# Fitting a helical minibinder to a hydrogenase subunit

Target, a bacterial F420-non-reducing hydrogenase iron-sulfur subunit D domain-containing protein: MDIRKRSLALFYCQNVPQSGIKQRQGLEKLYGPSIKLFPLPCSGRLEPLHLLRALEEFADAAYVVTCPEGACRYFEGNLRARKRVELARKIIASIGLEEDRVGIVMNEKERQKSLADFAKELMSRVSGLRPSPVLRPRTGFEDPERKQGDKL

Starting binder, 63 residues: DDRERYRRRVLIYIFEAIFIIAEELEDDDDDDDPDDRRRAKRLFEALVEAARKIIREFRKEDD

Modelled complex:
């Protein structure tokens, strides 16, 4: 069983409750290298290439969290982000990756979740994924103390 | 392994090229040359197939 925690790249609209720099830093301490957090001024500023780069370089999954529908300062921002994430999901599915490695989650109008709530939920979802075949396996990590060149 | 490292970097560029071309193809802006659009569709399909092959190889390594 692979005990390595799955990694998440989490992009989020800065209107998500409790998403200031102190909260981001706290989540980075809590999850360590398993999470990378990317604040956006609005979800319309999401570049889908950033999601794909995260999957290619360091993350088993890349998700974006947006404002509730109709609550975003830029209405087209939520719609644009959804369209772009849907295209990214189609692309990774077409090349043989699980489409659940890319997603969008919209906050609820009447009972909004905090950034920490989303991080917890999404980290739980990501833990159910197989390790990404695109990421370099940690098998390239060699224990330096096992080298046979160590003669005392 | 250096070969695996290069294949992963190639995959990164293929992902990005696929997405850029897909966005261009979904854009209804028709100031493009129709022959250029047909060539872009063929390139898109070739890149998707190349990426699929690479990912299938990576999955065999995980199994």
């Amino acid at each position: 069983m692979d005990i390595r925690k799955r990694s998440l790249a989490l992009f989020y609209c800065q209107n998500v409750p409790q998403s200031g720099i102190k909260q981001r830093q706290g989540l980075e301490k809590l999850y360590g290298p398993s999470i990378k957090l990317f604040p956006l001024p609005c979800s319309g500023r999401l570049e889908p290439l950033h999601l794909l780069r995260a999957l290619e370089e360091f993350a088993d999954a890349a998700y974006v969290v947006t404002c509730p529908e109709g609550a975003c300062r830029y209405f087209e921002g939520n719609l644009r982000a959804r369209k772009r994430v849907e295209l990214a999901r189609k692309i990774i599915a077409s090349i043989g990756l699980e489409e659940d490695r890319v997603g969008i989650v919209m906050n609820e109008k009447e009972r909004q979740k905090s950034l920490a709530d989303f991080a917890k939920e999404l980290m739980s979802r990501v833990s159910g994924l197989r390790p990404s075949p695109v990421l370099r396996p940690r098998t390239g990590f060699e224990d330096p103390e096992r080298k046979q060149g160590d003669k005392l | 392994d250096d070969r695996e490292r290069y294949r992963r970097r190639v995959l990164i560029y293929i992902f990005e090229a696929i997405f850029i071309i897909a966005e261009e193809l979904e854009d209804d802006d028709d100031d493009d040359d129709p022959d250029d659009r047909r060539r872009a569709k063929r390139l898109f399909e070739a890149l998707v197939e190349a990426a699929r092959k690479i990912i299938r190889e990576f999955r065999k390594e995980d199994d």

The site on the target includes a hydrophobic, helical surface formed by Pro48, Leu49, Leu52, Leu55, Leu87, Ala88, Ile91 and Ile95, accompanied by the charged Arg53, Glu56 and Arg84. Loops contribute Gly96, Leu97 and the stretch from Pro133 to Arg136. The binder presents two helices to this site.

All structures and effects described here are computed predictions, unverified by experiment. Each variant is built from the current lead, initially the starting binder, and compared with it.

## Phe15Asp

Phe15, in the binder's first helix, rests against target Glu56, Ile95 and Leu97. With aspartate here, the variant is far less likely to bind, by the model, and no reliable pose emerges. A carboxylate is probably ill suited to hydrophobic neighbors and a nearby acid.

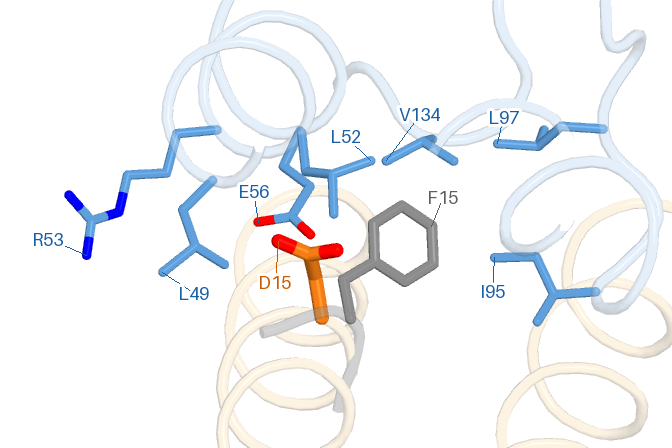
Phe15Asp laid onto the earlier pose near Glu56, Ile95 and Leu97, with the old side chain gray, the new one orange and target residues blue. Only one of the repeated predictions is pictured each time, with dashes for its possible hydrogen bonds; the discussion ignores those that don't recur across predictions.

## Phe15Leu

The same ring, beside target Glu56, Ile95 and Leu97, is replaced by leucine. This is expected to enhance affinity greatly, and the variant becomes the current lead. Leu15 keeps the Glu56 and Ile95 contacts and trades target Leu97 for Leu52. An aliphatic side chain may fit this space more comfortably than a rigid ring.

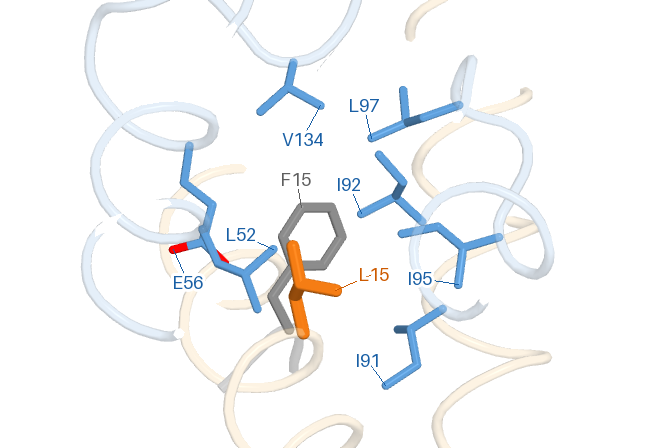
Phe15Leu among target Leu52, Glu56, Ile95 and Leu97.

## Ile12Val

Binder Ile12, in the first helix, lies against target Glu56. Shortening it to valine leaves predicted affinity about the same, and the lead stands. Valine still reaches Glu56, so the extra carbon of isoleucine apparently adds little.

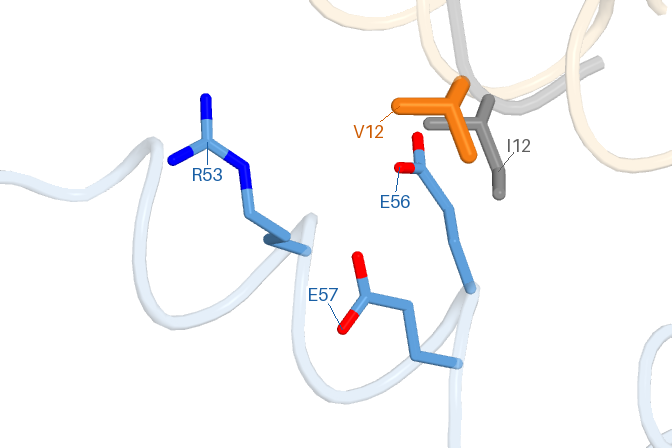
Ile12Val near target Arg53, Glu56 and Glu57.

## Ile12Val + Phe19Val + Glu23His + Arg59Gly

Binder Ile12 touches target Glu56, while Phe19 nestles among target Pro48, Leu49, Leu52, Leu87, Ala88 and Ile91. Binder Glu23 forms a salt bridge with target Arg84. In the second helix, Arg59 bonds to the target's Gly96 backbone and pairs with its Glu98.

The variant scores far below the current lead and has no dependable pose. Ile12Val was harmless alone, which casts suspicion on the others. Lost hydrophobic bulk and lost salt bridges are plausible causes, but cannot be separated.

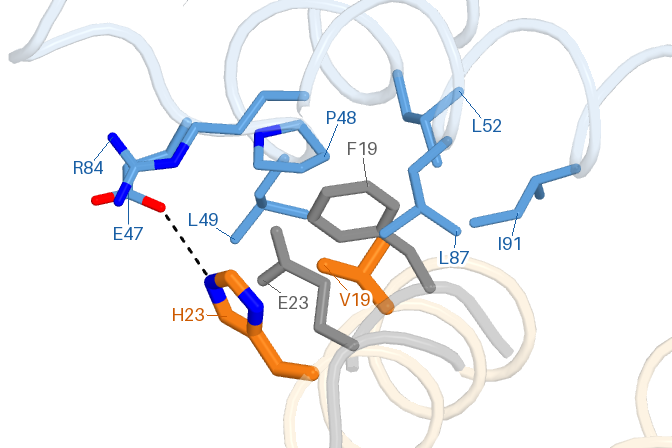
Phe19Val and Glu23His near target Pro48, Leu49, Leu52, Arg84, Leu87 and Ile91.

## Leu15Met

Methionine replaces binder Leu15, which contacts target Leu52, Glu56 and Ile95. The variant scores level with the current lead and is not adopted. Met15 retains only the Ile95 contact, suggesting that aliphatic character matters more here than touching Leu52.

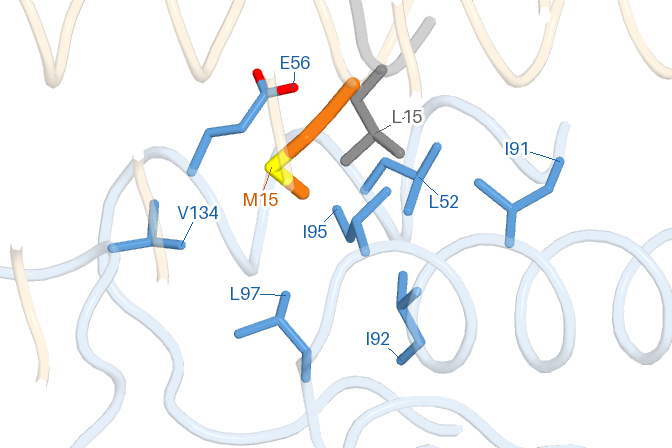
Leu15Met among target Leu52, Glu56 and Ile95.

## Glu23Lys

Binder Glu23 pairs with target Arg84 and leans on Leu87. Reversing its charge is expected to reduce affinity, so glutamate stays. Lys23 finds no lasting partner, and binder Phe19 loses contact with target Leu49. The likely cause is the exchange of a salt bridge for a charge that Arg84 repels.

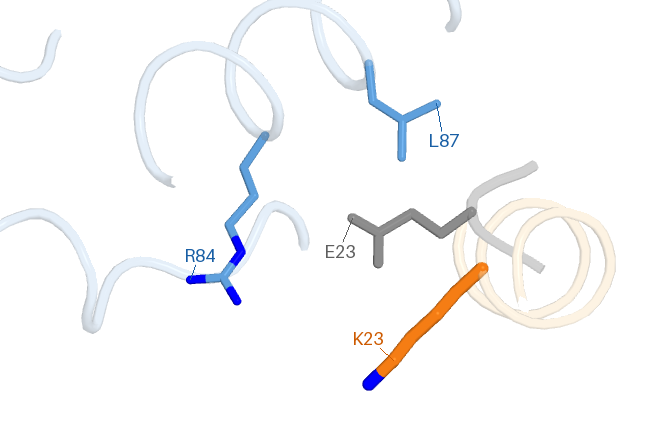
Glu23Lys beside target Arg84 and Leu87.

## Arg8Leu + Ala22Val + Val48Leu + Asp62Arg

In the binder's first helix, Arg8 hydrogen-bonds to the backbone of target Pro133, Val134 and Leu135, and Ala22 touches target Leu87. In the second, Val48 meets target Ser94 and Asp62 grazes target Pro133.

By the model, this combination is much less likely to bind, and its placement is uncertain. Leucine cannot supply arginine's side-chain hydrogen bonds, although the other replacements may also contribute.

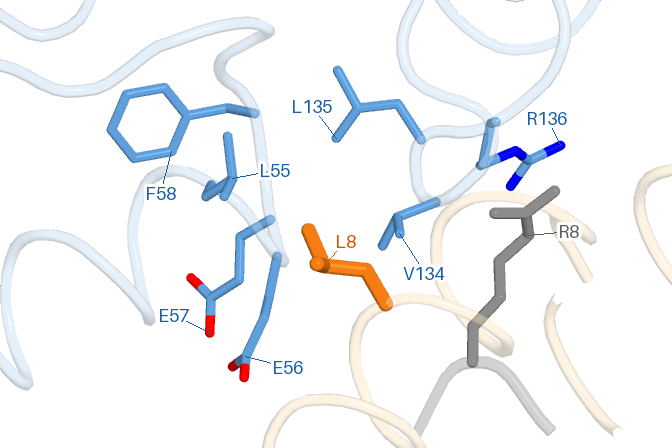
Arg8Leu laid onto the earlier pose near target Glu56, Val134, Leu135 and Arg136.

## Arg8Trp

Binder Arg8, which bonds to that loop backbone and lies against target Arg136, now changes alone to tryptophan. The variant scores far below the current lead, without a credible pose. A bulky, neutral ring probably cannot imitate a flexible, positive side chain offering hydrogen bonds to backbone carbonyls.

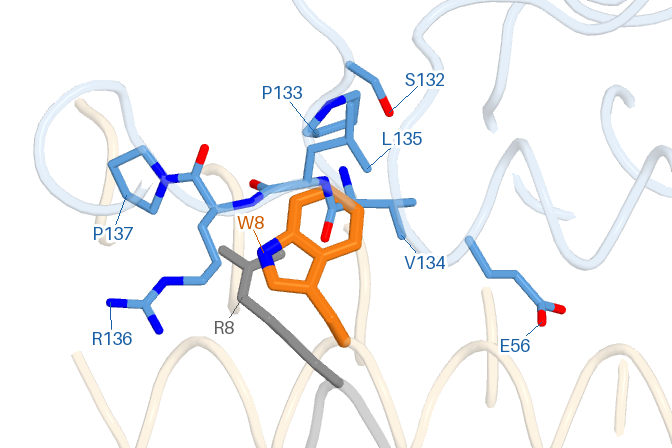
Arg8Trp laid onto the earlier pose beside target Pro133, Val134, Leu135 and Arg136.

## Glu4Arg

Glu4, near the start of the binder's first helix, only brushes target Pro137. Arginine here is expected to enhance affinity and is carried forward. Arg4 hydrogen-bonds to the target's Pro133 backbone, while binder Arg8 gives up that bond. Sharing the loop between two donors may be favorable, as may removing an acid near its carbonyls.

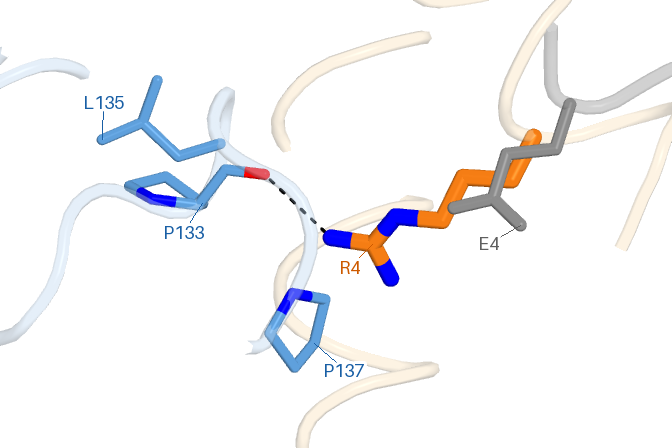
Glu4Arg near target Pro133, Leu135 and Pro137.

## Leu15Pro

Proline replaces binder Leu15, which sits mid-helix against target Leu52, Glu56 and Ile95. Predicted affinity falls sharply, and the model cannot place the variant with confidence. Proline lacks the amide hydrogen needed for helical hydrogen bonding, so it probably distorts the helix as well as removing leucine's packing.

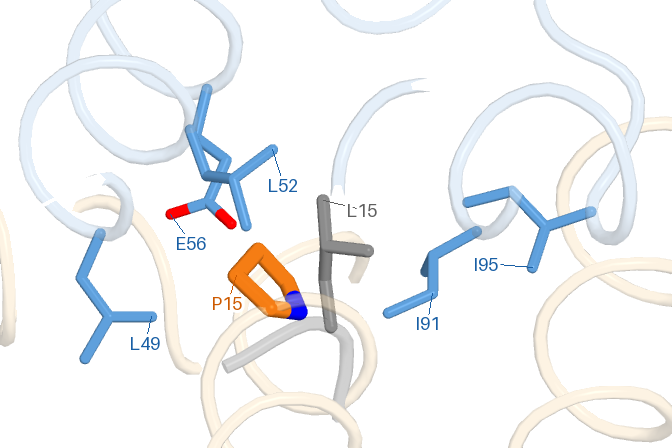
Leu15Pro laid onto the earlier pose near target Leu52, Glu56 and Ile95.

## Arg59Pro

Binder Arg59 bonds to the target's Gly96 backbone, pairs with Glu98 and rests on Pro133. The proline variant scores far below the current lead. Pro59 merely skims Pro133, and contacts made by binder Arg4, Leu15 and Val48 also lapse. Lost hydrogen bonding and a disturbed second helix could both be responsible.

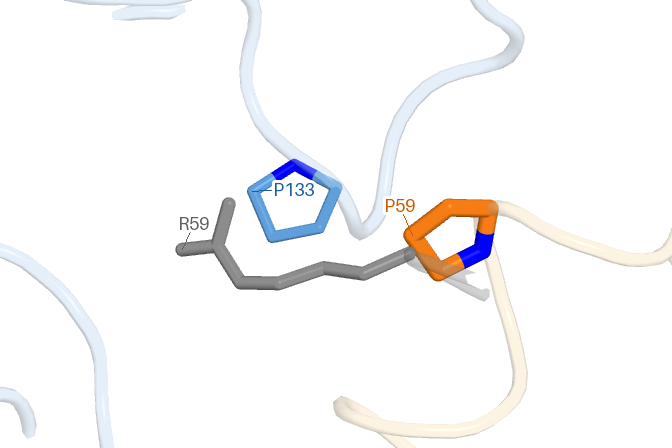
Arg59Pro near target Pro133, with the old binder laid onto the new pose.

## Ile12Phe

Binder Ile12, whose only partner is target Glu56, becomes phenylalanine. The variant is more likely to bind, by the model, and takes over as the current lead. Phe12 reaches target Leu52, Leu55 and Val134 as well as Glu56, while binder Phe19 exchanges its contact with target Leu52 for one with Arg84. The ring appears to cover hydrophobic surface that neither isoleucine nor valine reaches.

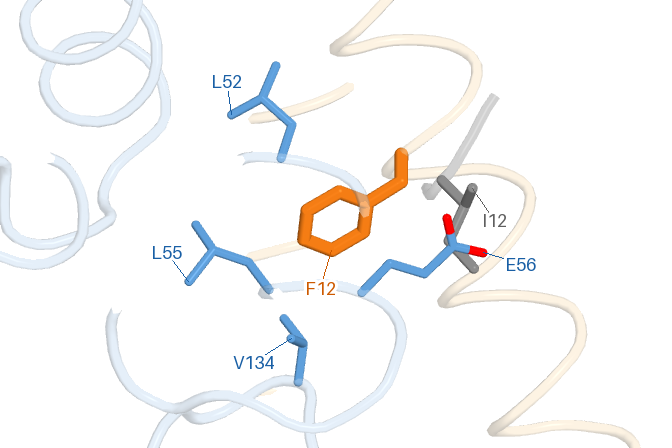
Ile12Phe among target Leu52, Leu55, Glu56 and Val134.

## Asp1Ser

Asp1, at the binder's amino terminus, has no persistent target contact. Serine makes no appreciable difference to predicted affinity and is not kept. It barely reaches target Arg138, consistent with a peripheral position.

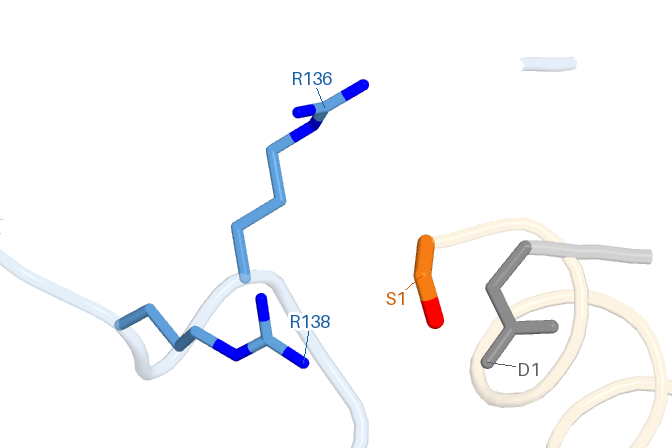
Asp1Ser near target Arg136 and Arg138.

## Arg4Glu + Leu15Phe + Glu16Gln + Asp62Gln

Binder Arg4 bonds to the target's Pro133 backbone, which Asp62 only grazes. Binder Leu15 now contacts target Leu52, Ile92 and Ile95. Binder Glu16 touches target Leu49 and pairs with Arg53, close to the like charge of Glu56.

Together, these replacements are expected to reduce affinity greatly. The Arg4 bond and Glu16 salt bridge disappear, and binder Phe12 loses target Leu55 and Val134, although Gln62 gains a bond to the target's Pro131 backbone. Two replacements undo earlier gains, which may explain much of the decline, but none is isolated here.

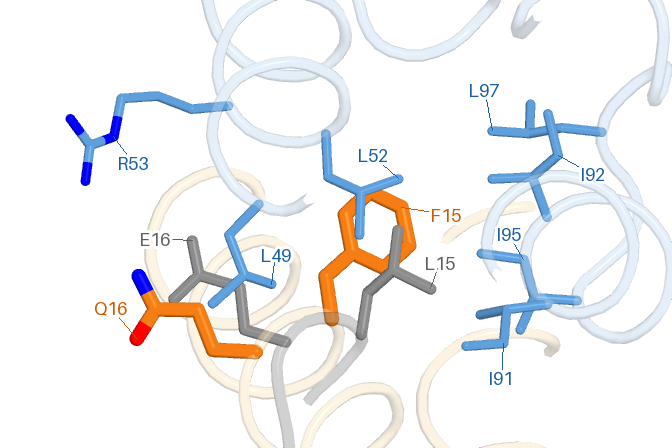
Leu15Phe and Glu16Gln near target Leu49, Leu52, Arg53, Ile92 and Ile95.

## Asp1Glu + Phe12Leu + Glu16Arg + Glu26His

Binder Asp1 has no steady partner, whereas Phe12 contacts target Leu52, Leu55, Glu56 and Val134. Binder Glu16 pairs with target Arg53, and binder Glu26 lies against target Leu87.

The combination scores far below the current lead. Leu12 touches only target Arg53 and Glu56, Arg16 brings a positive charge close to Arg53, His26 scarcely meets Leu87, and Glu1 remains unengaged. Poorer packing and charge repulsion are both plausible contributors, in unknown proportions.

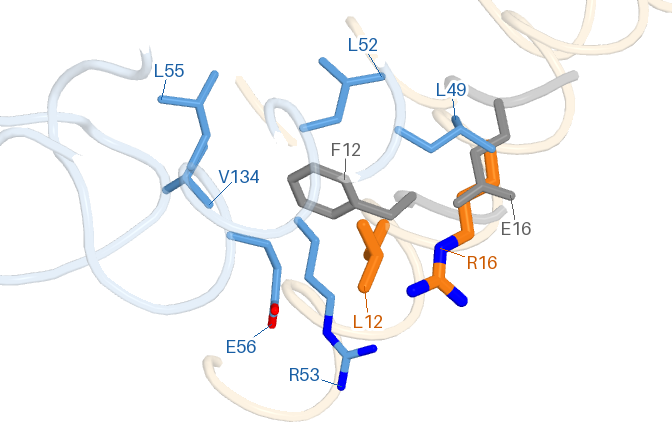
Phe12Leu and Glu16Arg near target Leu52, Arg53, Leu55, Glu56 and Val134.

## Arg59Gln

Glutamine replaces binder Arg59, the partner of target Gly96, Glu98 and Pro133. Predicted affinity is essentially unchanged, and arginine is retained. Gln59 preserves the Gly96 backbone bond and Pro133 packing without the Glu98 salt bridge. That ion pair therefore seems dispensable, and its loss is unlikely to explain the proline result.

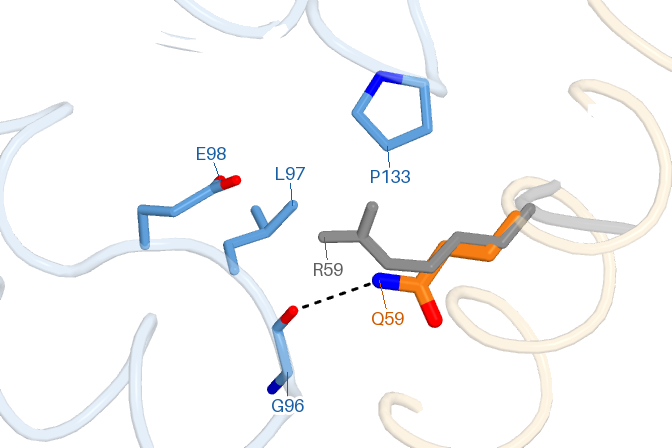
Arg59Gln among target Gly96, Leu97, Glu98 and Pro133.

## Arg8Lys + Ala22Gly + Ile55Leu + Asp62Asn

Binder Arg8 now bonds to the backbone of target Glu56 and Val134, and Ala22 touches target Leu87. In the binder's second helix, Ile55 lies on target Ile95, Gly96 and Leu97, while Asp62 grazes target Pro133.

This variant scores above the current lead and replaces it. Lys8 keeps the Glu56 bond and still packs against Val134, while Gly22 hardly touches Leu87. Binder Leu55 extends its packing to target Pro133, and Asn62 hydrogen-bonds to that residue's backbone. Binder Arg59 loses its salt bridge. Closer engagement of Pro133 may explain the gain, though no single replacement can be credited.

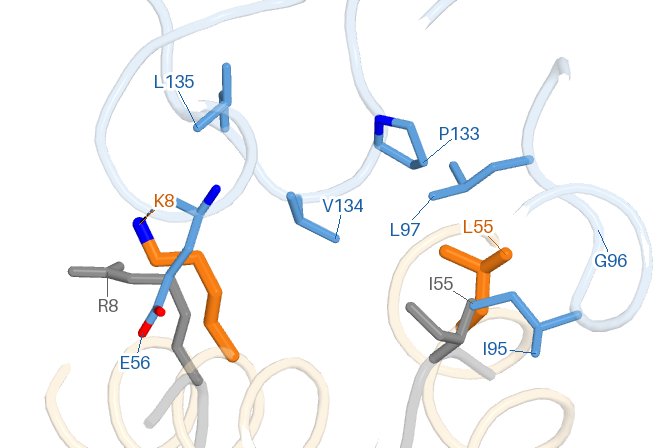
Ile55Leu and Arg8Lys near target Glu56, Ile95, Gly96, Leu97, Pro133 and Val134.

## The resulting design

Best design overall: DDRRRYRKRVLFYILEAIFIIGEELEDDDDDDDPDDRRRAKRLFEALVEAARKILREFRKEND

This binder carries Glu4Arg + Arg8Lys + Ile12Phe + Phe15Leu + Ala22Gly + Ile55Leu + Asp62Asn. It scores far above the starting design, and its interface is modelled with confidence.

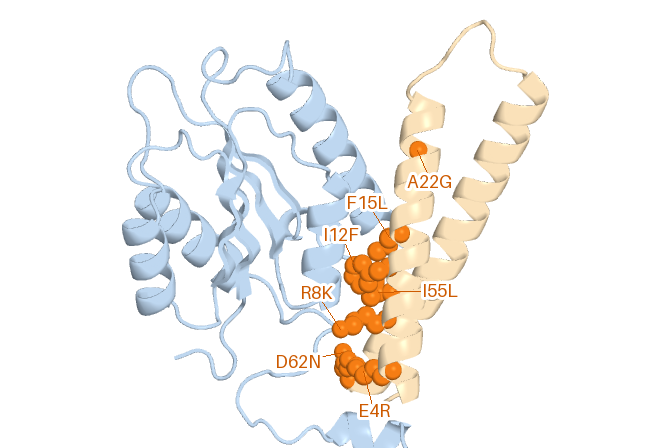
The final complex, with the target pale blue, the binder pale orange and side chains that differ from the start as orange spheres.

## What the target wants from a binder

The predictions favor a hydrophobic face on the binder's first helix, with each side chain sized to its space. Position 12 prefers phenylalanine, reaching target Leu52, Leu55 and Val134, whereas position 15 prefers leucine or methionine against target Ile95. Binder Phe19 and Leu55 also pack broadly, although neither position was varied alone.

Around this core, the predictions favor acids at binder positions 23 and, less certainly, 16, facing target Arg84 and Arg53. The target's exposed backbone suits hydrogen-bond donors: arginine at binder position 4, lysine or arginine at 8, arginine or glutamine at 59, and possibly asparagine at 62.

They disfavor aspartate or phenylalanine at binder position 15, tryptophan at 8, positive charges facing the target's Arg53 and Arg84, and proline within either helix.